Editing a nanobody against ribosomal RNA small subunit methyltransferase G

The target is ribosomal RNA small subunit methyltransferase G, a bacterial enzyme that methylates 16S rRNA. The site centres on one of its beta strands and the loop leading into it, and the binder is a 118-residue nanobody. Every structure and binding verdict here comes from a computed prediction, not a measurement.

Target sequence: MKELKDFFKKCFSSILINSLKLPDDDKQIEVLADKFLFYLSELKKWNKAYNLTSIEDEKEIIVKHFIDSLLYLCFISENPLSIADIGTGAGFPGIPIAIVRPRAKITLIEPSWKKNAFLKNIKRKLELENIEIIKAKAEEIHNKFDIVISRALWSIKDFIKHCNHLLKKEGYFLISKSLKIDEEIQNLPERYNIEIREFELPDINSSQIGGKRYIIKIEKCES

Starting nanobody: EVQLVESGGGLVQPGGSLRLSCTASGMISSDFTMGWYRQAPGNQRELAATINSDDDTDYADSVKGRFTISRDKNTVYLQMNSLKPEDTAVYYCHLVDYPEEGLIKYYWGQGTQVTVSS

Backbone model:
Amino acid sequence: MKELKDFFKKCFSSILINSLKLPDDDKQIEVLADKFLFYLSELKKWNKAYNLTSIEDEKEIIVKHFIDSLLYLCFISENPLSIADIGTGAGFPGIPIAIVRPRAKITLIEPSWKKNAFLKNIKRKLELENIEIIKAKAEEIHNKFDIVISRALWSIKDFIKHCNHLLKKEGYFLISKSLKIDEEIQNLPERYNIEIREFELPDINSSQIGGKRYIIKIEKCES
Amino acid sequence: EVQLVESGGGLVQPGGSLRLSCTASGMISSDFTMGWYRQAPGNQRELAATINSDDDTDYADSVKGRFTISRDKNTVYLQMNSLKPEDTAVYYCHLVDYPEEGLIKYYWGQGTQVTVSS
């Protein structure tokens, strides 16, 4: 347990110098580490019955779920924003974001009753008052949000098509990819202002490289 | 926030000339590529010409020898000579900005109509 907390803090510290606007006080980092390790413990416990994630290694979960989710913060200000996480699954990236951005209002949208049960348990036990959980598909939601995010496997075109109705007039989409997607961006049917930030995830061990991630902000051009 | 403002489009007869301009307003870095894409009705957008911050140029085969791209600071110009009906399109200014390692920003202008008709 102390070894995992030290590993989380090391990984968290490795992304502090990027434009993620993360808490950098040692006492705050200790509190965050305790919250993320509790989340890890619950995820492993529930995963035995509910198959919430295919990743079972604890250090791999920290890097590929927790740290990976925090990369979205490069395009999320500290202002009170409404954010929808579409197809959040076991809460990624929405719950890590909600832990670090308490002023943001995060709506987790997930149709699975099993995943909803897990999400409600995490919200209650971590006392995440800035989270709302909706058991629904994206097309059933009529609310509009400042930011619409997803880590689900979509093409950018499909993500926009299925989720555009959720976006406020001046809002934007955030999505992550592990491969560079220049051709997909150039082939979008409408004009979008796009920002891409590249990150290298921390290595899990000497034989397991963290890998690259691209966080992509997509904003429709005004006509 | 960067805005791209195009001007210079219009109606011209075959064989005529037009000069497009595009100014990037706002903060852009010292490392960028600007250029022009065009889109005819019912077609996909296609590259016409680019120029980077080192003034290196590149042209689509369909416009080589007829179009010349140039730059003065944050303003890019497209001189279009010997215009043909197939050059009729909306011309969009495009900017790719590289403000720092690991960050890329893509911007589009609103477009300017070029019509080549007898």
């Amino acid at each position: 347990m102390k070894e995992l907390k030290d590993f989380f803090k090391k990984c968290f510290s490795s992304i502090l110098i990027n434009s993620l606007k993360l808490p950098d006080d040692d006492k705050q980092i200790e509190v965050l580490a305790d919250k993320f390790l509790f989340y890890l413990s619950e995820l492993k416990k529930w995963n035995k019955a509910y198959n919430l994630t295919s990743i079972e290694d604890e250090k791999e979960i920290i890097v590929k779920h927790f740290i990976d989710s925090l990369l979205y913060l490069c395009f999320i200000s500290e202002n009170p924003l409404s954010i929808a996480d579409i197809g959040t699954g076991a809460g990624f990236p929405g719950i890590p974001i909600a832990i670090v951005r308490p002023r943001a209002k995060i709506t987790l949208i997930e149709p699975s009753w099993k995943k909803n049960a897990f999400l409600k348990n995490i919200k209650r036990k971590l006392e995440l008052e800035n989270i709302e959980i909706i058991k629904a598909k994206a097309e059933e939601i009529h609310n509009k949000f400042d930011i619409v995010i997803s880590r689900a496997l979509w093409s950018i075109k499909d993500f926009i098509k299925h989720c555009n109705h959720l976006l406020k007039k001046e809002g934007y989409f955030l999505i992550s990819k592990s491969l560079k997607i220049d051709e997909e961006i150039q082939n979008l049917p409408e004009r979008y202002n796009i920002e891409i930030r590249e990150f290298e995830l921390p290595d899990i061990n000497s034989s397991q490289i963290g890998g690259k991630r691209y966080i992509i902000k997509i904003e429709k051009c005004e006509s | 926030e960067v805005q791209l403002v195009e001007s210079g489009g219009g109606l011209v007869q075959p064989g005529g000339s037009l000069r497009l301009s595009c100014t990037a307003s706002g903060m852009i870095s010292s490392d960028f590529t600007m250029g022009w894409y065009r889109q005819a009705p019912g077609n996909q957008r296609e590259l016409a010409a680019t120029i980077n911050s080192d003034d290196d140029t590149d042209y689509a085969d369909s416009v080589k020898g007829r179009f010349t791209i140039s730059r003065d600071k944050n303003t890019v110009y497209l001189q279009m000579n010997s215009l043909k009906p197939e050059d009729t399109a909306v011309y969009y200014c495009h900017l790719v900005d590289y403000p720092e390692e690991g960050l890329i920003k893509y911007y589009w202008g609103q477009g300017t109509q070029v019509t080549v008709s007898s």

Residues are numbered sequentially along each chain, not by an antibody scheme. The nanobody's third binding loop, CDR3, lies alongside the target strand like an extra strand of the sheet. Binder G102, I104 and Y106 make backbone-to-backbone hydrogen bonds with target E198, I196 and I194 respectively, while binder E100 and K105 form salt bridges with target R197 and E195. Nanobody framework residues R45, Y92, W108 and G109 add contacts around target L188, R191, N193 and C221.

Mutant 1. Q: Do Y106F and Y107R together leave binding intact? A: No, predicted binding is badly impaired. In the starting design, binder Y106 hydrogen-bonds to target D182 and rests against I194 and I196, while binder Y107 lies against target N193. Phenylalanine lacks the hydroxyl, and arginine replaces a ring with a flexible, charged chain. The mutant cannot be placed reliably on the target, and neither edit can be blamed alone.

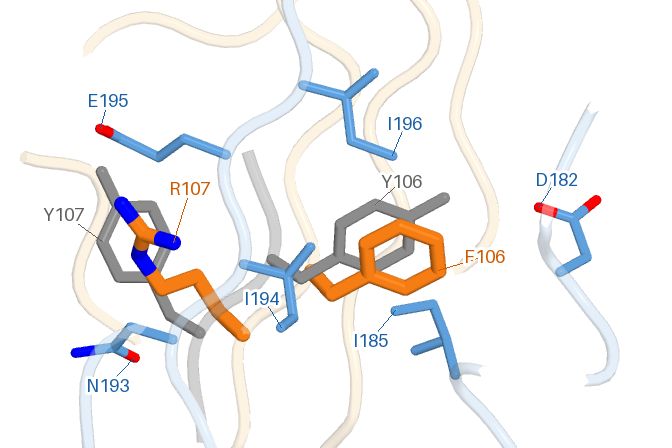
Y106F and Y107R, with old side chains in gray, new ones in orange and target residues, including D182, N193 and I194, in blue. The close-ups each come from a single predicted structure, whose polar contacts are dashed; the text counts only contacts that most of the models share.

Mutant 2. Q: Is it true that G102P would leave binding unaffected? A: No, binding is predicted to drop sharply. Binder G102 pairs its backbone with target E198, and with proline there no convincing complex emerges. Proline has no amide hydrogen to donate and restricts the backbone's shape, either of which could spoil that pairing.

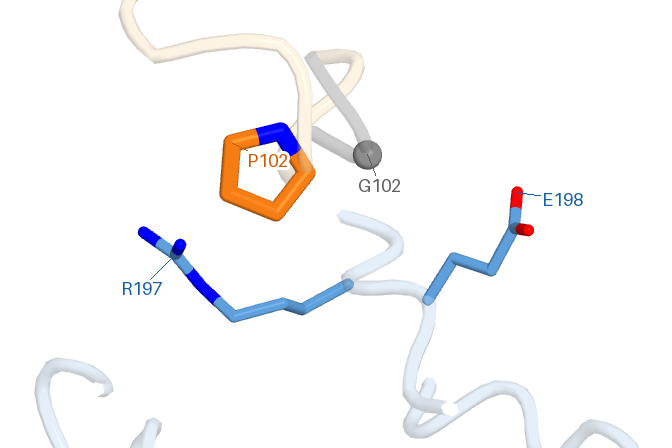
G102P laid onto the earlier design's pose, beside target R197 and E198.

Mutant 3. Q: Is G102I a neutral change as far as binding goes? A: Yes, it is about neutral in the model. Isoleucine keeps the backbone bond to target E198 and adds side-chain contact with it, but binder E100 loses its salt bridge to target R197. Gain and loss may cancel. The position evidently has room for more than glycine, though the edit is not kept.

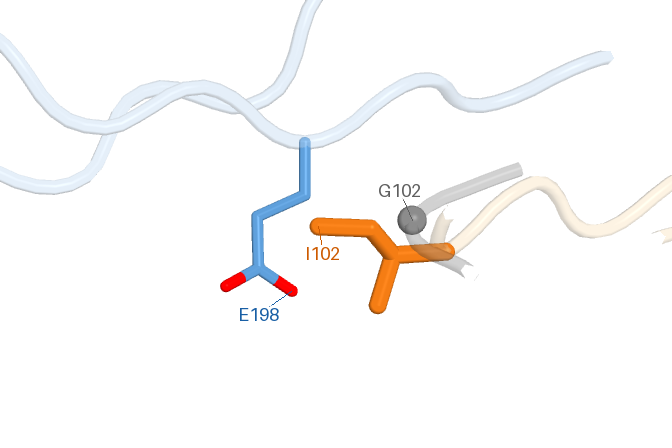
G102I beside target E198.

Mutant 4. Q: Could I104L cost the binder some of its grip? A: Yes, the predicted grip loosens greatly. Binder I104 shares a backbone hydrogen bond with target I196, whereas the leucine mutant finds no dependable position. Leucine could make the same bond, so the contacts do not explain this. One possibility is that isoleucine's branch at the beta carbon, next to the backbone, helps keep the chain extended.

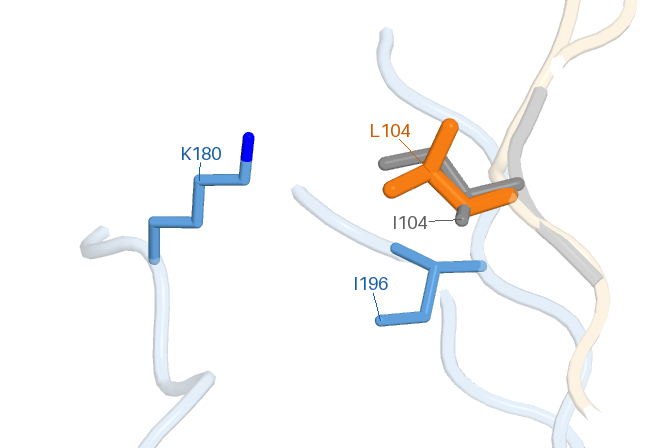
I104L laid onto the earlier design's pose, near target K180 and I196.

Mutant 5. Q: Is the pair L103F and Y106K favourable or unfavourable for binding? A: Strongly unfavourable, by prediction. Binder L103 lies against target R197, and binder Y106 covers target I194 and I196; after the edits, the binding arrangement is uncertain. A charged lysine may sit poorly on those oily isoleucines, but this mutant cannot separate the two edits.

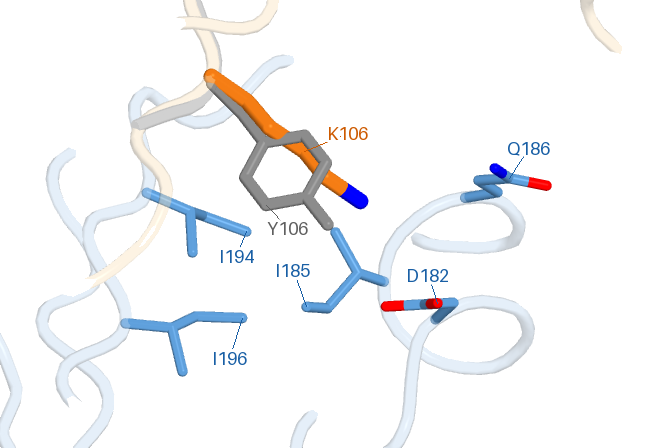
Y106K laid onto the earlier design's pose, among target D182, I185, Q186, I194 and I196.

Mutant 6. Q: Does binding survive L103I and Y106V intact? A: No, modelled binding suffers severely. The same contacts are at stake, with target R197 at binder position 103 and target D182, I194 and I196 at 106, and again there is no trustworthy new complex to inspect. Valine is much shorter than tyrosine and has no hydroxyl, though the reshaped side chain at 103 could also be responsible.

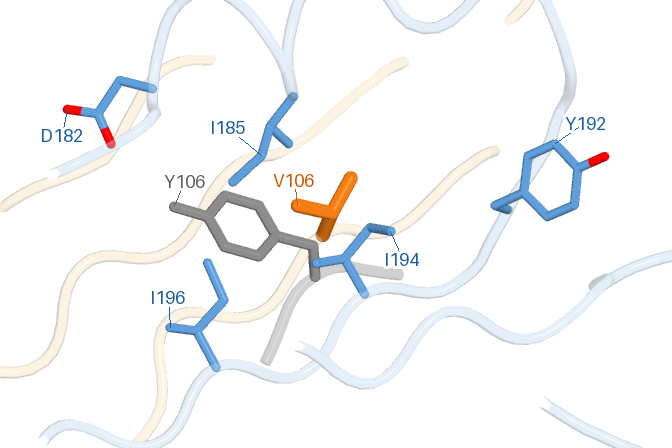
Y106V with target D182, I185, Y192, I194 and I196.

Mutant 7. Q: Would I104T leave binding unaffected? A: No, computed binding falls steeply. The model no longer settles on a placement, so the backbone bond to target I196 cannot be confirmed. Threonine is beta-branched like isoleucine, but smaller and polar. Taken with the leucine result, this suggests that binder position 104 needs both early branching and a nonpolar side chain.

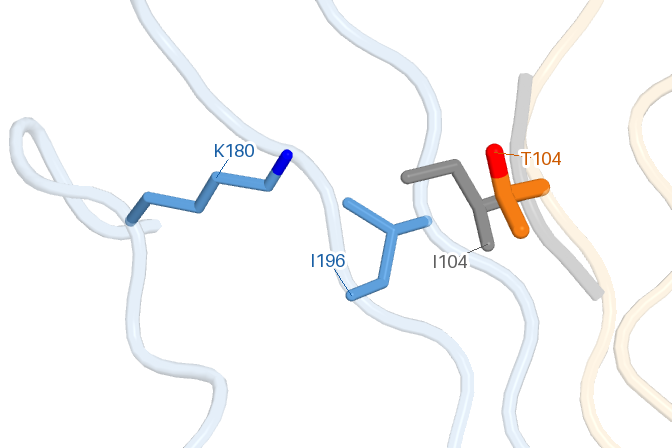
I104T laid onto the earlier design's pose, near target K180 and I196.

Mutant 8. Q: Is E101P neutral for binding? A: No, it is predicted to be beneficial. Neither glutamate nor proline at binder position 101 makes a lasting contact with the target, so contacts offer no explanation. Proline may stiffen the loop just ahead of the paired stretch, or removing a negative charge may help near the target's glutamates. E101P is carried forward, making this the best design so far.

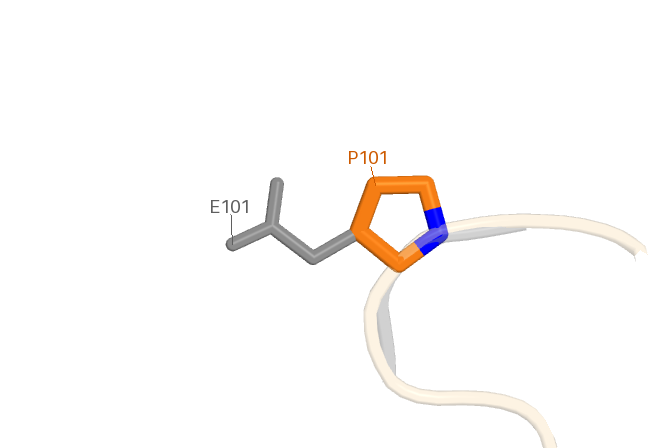
E101P, with no target residue close enough to be drawn.

Mutant 9. Q: Could K105P weaken the binder's hold? A: Yes, the expected hold is far weaker than in the best design so far. Binder K105 lies along target E195 and forms a salt bridge with it, while the mutant has no reliable docked position. Proline removes that charge and probably distorts the backbone between binder I104 and Y106, both of which pair with the target strand.

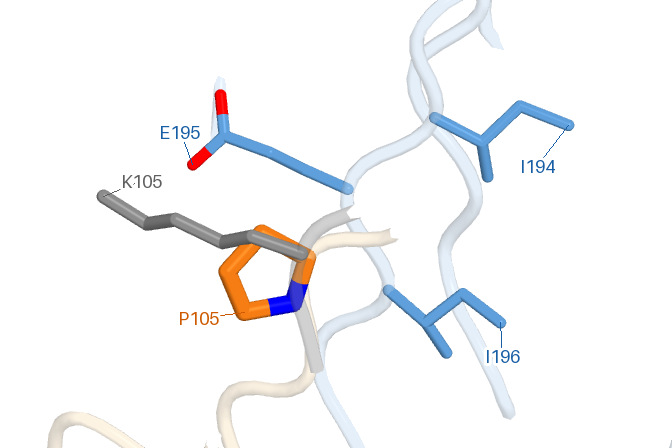
K105P opposite target I194, E195 and I196.

Mutant 10. Q: Is L103F, as a single edit, favourable or unfavourable? A: Favourable for predicted binding. Leucine touches only target R197, whereas phenylalanine also reaches F75 on a target helix. A flat ring plausibly suits both an arginine and another aromatic ring. Elsewhere, binder K105 loses its salt bridge to target E195, and binder Y107 gains a hydrogen bond to that glutamate. L103F joins E101P in the best design so far. This points to Y106K as the trouble in mutant 5, although that mutant also lacks E101P.

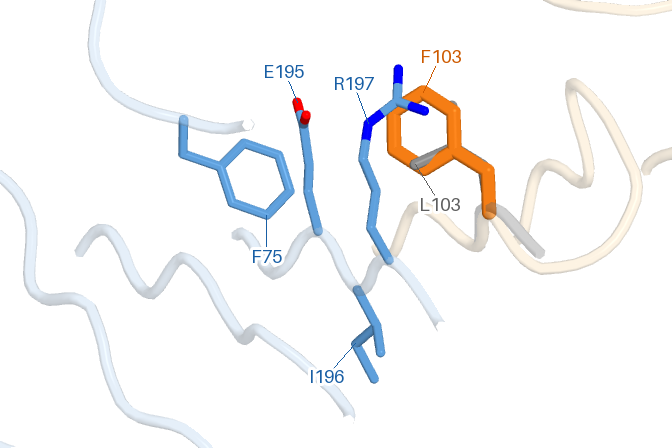
L103F with target F75, E195, I196 and R197.

Mutant 11. Q: Does Y106L leave binding intact? A: Yes, predicted binding is essentially untouched. In the best design so far, binder Y106 sits against target I185 and I194, without its original hydrogen bond to D182. Leucine gives up I185 but keeps both the packing and the backbone bond with I194. The aromatic ring therefore seems dispensable in this setting, but the edit brings no clear gain and is left behind.

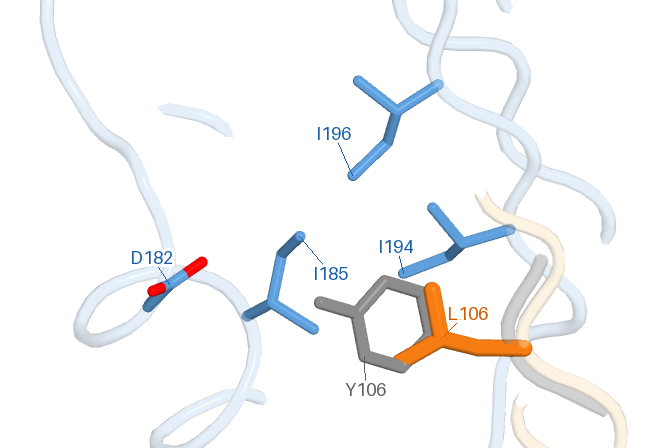
Y106L with target D182, I185, I194 and I196.

Mutant 12. Q: Is it true that V96T would make no difference to binding? A: Yes, modelled binding is about the same. Binder position 96 has no consistent contact with the target as either valine or threonine. The two are similar in shape, which may be why the added hydroxyl matters so little. The best design so far keeps its valine.

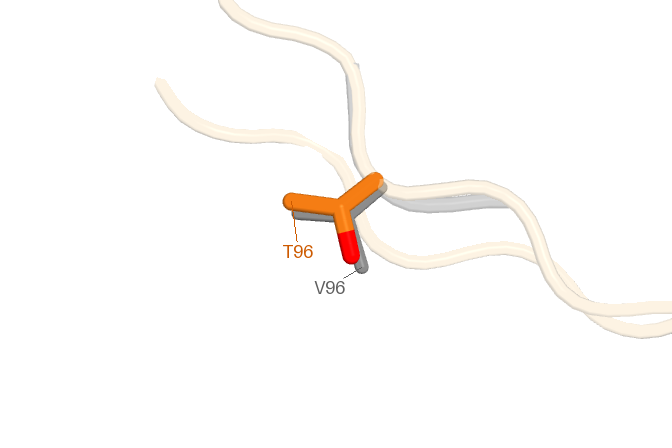
V96T, with no target residue near enough to appear.

Mutant 13. Q: Are I104V and Y106M together a neutral change? A: No, they improve predicted binding. Binder V104 retains the backbone bond to target I196. Binder M106, like the tyrosine before it, touches target I185 and I194 and pairs with the I194 backbone. These unchanged contacts do not explain the gain. Valine is still nonpolar and beta-branched, and flexible methionine may fit the isoleucines more comfortably, but neither edit can take the credit alone. Both enter the best design so far.

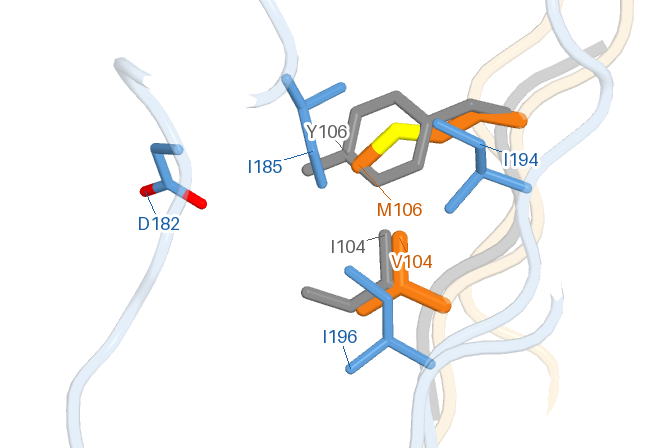
I104V and Y106M with target D182, I185, I194 and I196.

Mutant 14. Q: Could K105V with Y107F cost the binder some grip? A: Yes, the computed grip loosens. Valine at binder position 105 still touches target E195 but offers it no positive charge. Phenylalanine at 107 stays against target N193 while losing tyrosine's packing and hydrogen bond with E195. The glutamate is probably left short of polar partners, though each edit's share is unknown. Neither is kept.

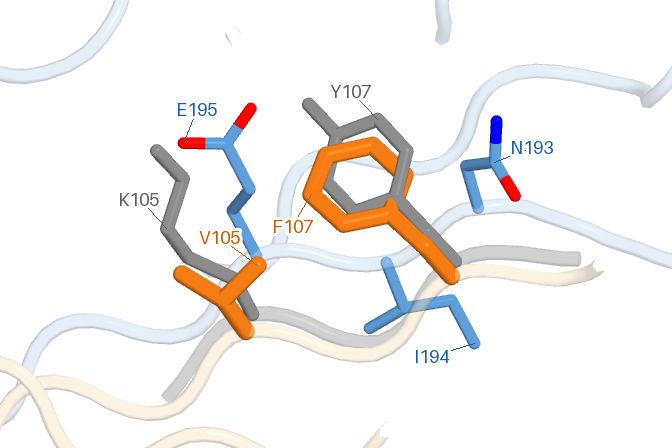
K105V and Y107F opposite target N193, I194 and E195.

Mutant 15. Q: Is Y107E favourable or unfavourable for binding? A: Unfavourable, according to the prediction. Glutamate keeps contact with target N193 and adds a hydrogen bond to it, but the packing and hydrogen bond that binder Y107 makes with target E195 disappear. Placing one negative charge near another likely adds to the cost, and the tyrosine stays.

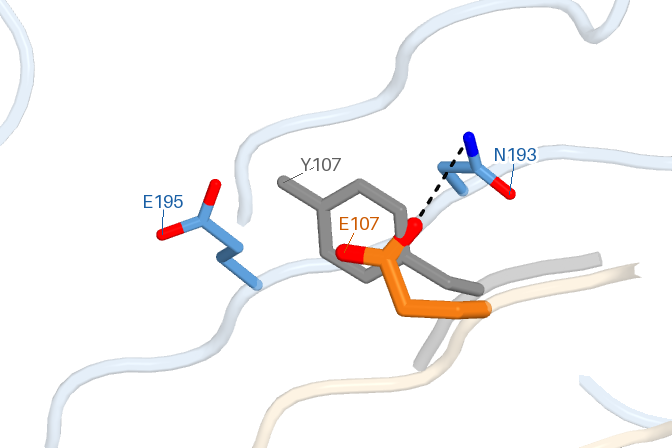
Y107E beside target N193 and E195.

The best design overall is mutant 13, which carries E101P, L103F, I104V and Y106M. It is predicted to bind far better than the starting nanobody, and its interface is modelled with confidence.

Final nanobody: EVQLVESGGGLVQPGGSLRLSCTASGMISSDFTMGWYRQAPGNQRELAATINSDDDTDYADSVKGRFTISRDKNTVYLQMNSLKPEDTAVYYCHLVDYPEPGFVKMYWGQGTQVTVSS

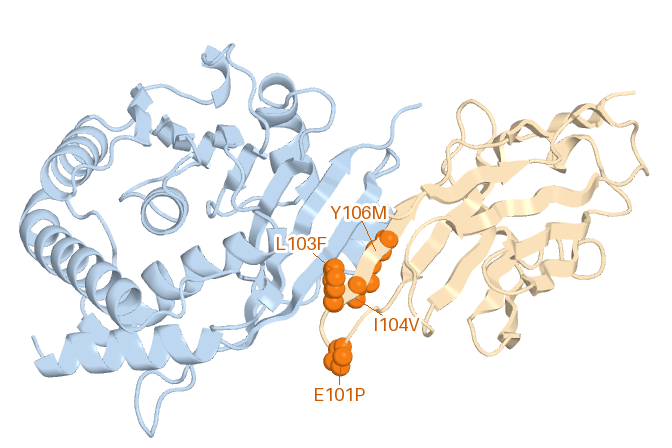
The whole final complex, with the target in pale blue, the binder in pale orange and side chains that differ from the start as orange spheres.

So what does this target want from a binder? The predictions favour an extended CDR3 whose positions 102, 104 and 106 pair backbone to backbone with target E198, I196 and I194. At one end, binder E100 forms a salt bridge with target R197. At the other, binder R45, Y92, W108 and G109 gather around target R191, though no edit tests these flanking residues.

Along the binder's strand, the predictions accept glycine or isoleucine at 102 and favour phenylalanine at 103, where it reaches target F75 and R197. Position 104 does best with a nonpolar, beta-branched residue, isoleucine or valine. Position 106 suits a sizeable, uncharged side chain facing target I185 and I194: tyrosine and leucine fare alike, and methionine appears in the best design. Lysine at 105 and tyrosine at 107 are the preferred partners for target E195.

Proline is favoured at 101, just outside the paired stretch, but strongly disfavoured within it at 102 and 105. The predictions also argue against leucine or threonine at 104 and glutamate at 107. Phenylalanine, lysine and valine at 106 fare badly only alongside other edits, so their individual effects remain open. Overall, the models favour preserving the backbone pairing and avoiding edits that strip target E195 of its polar partners.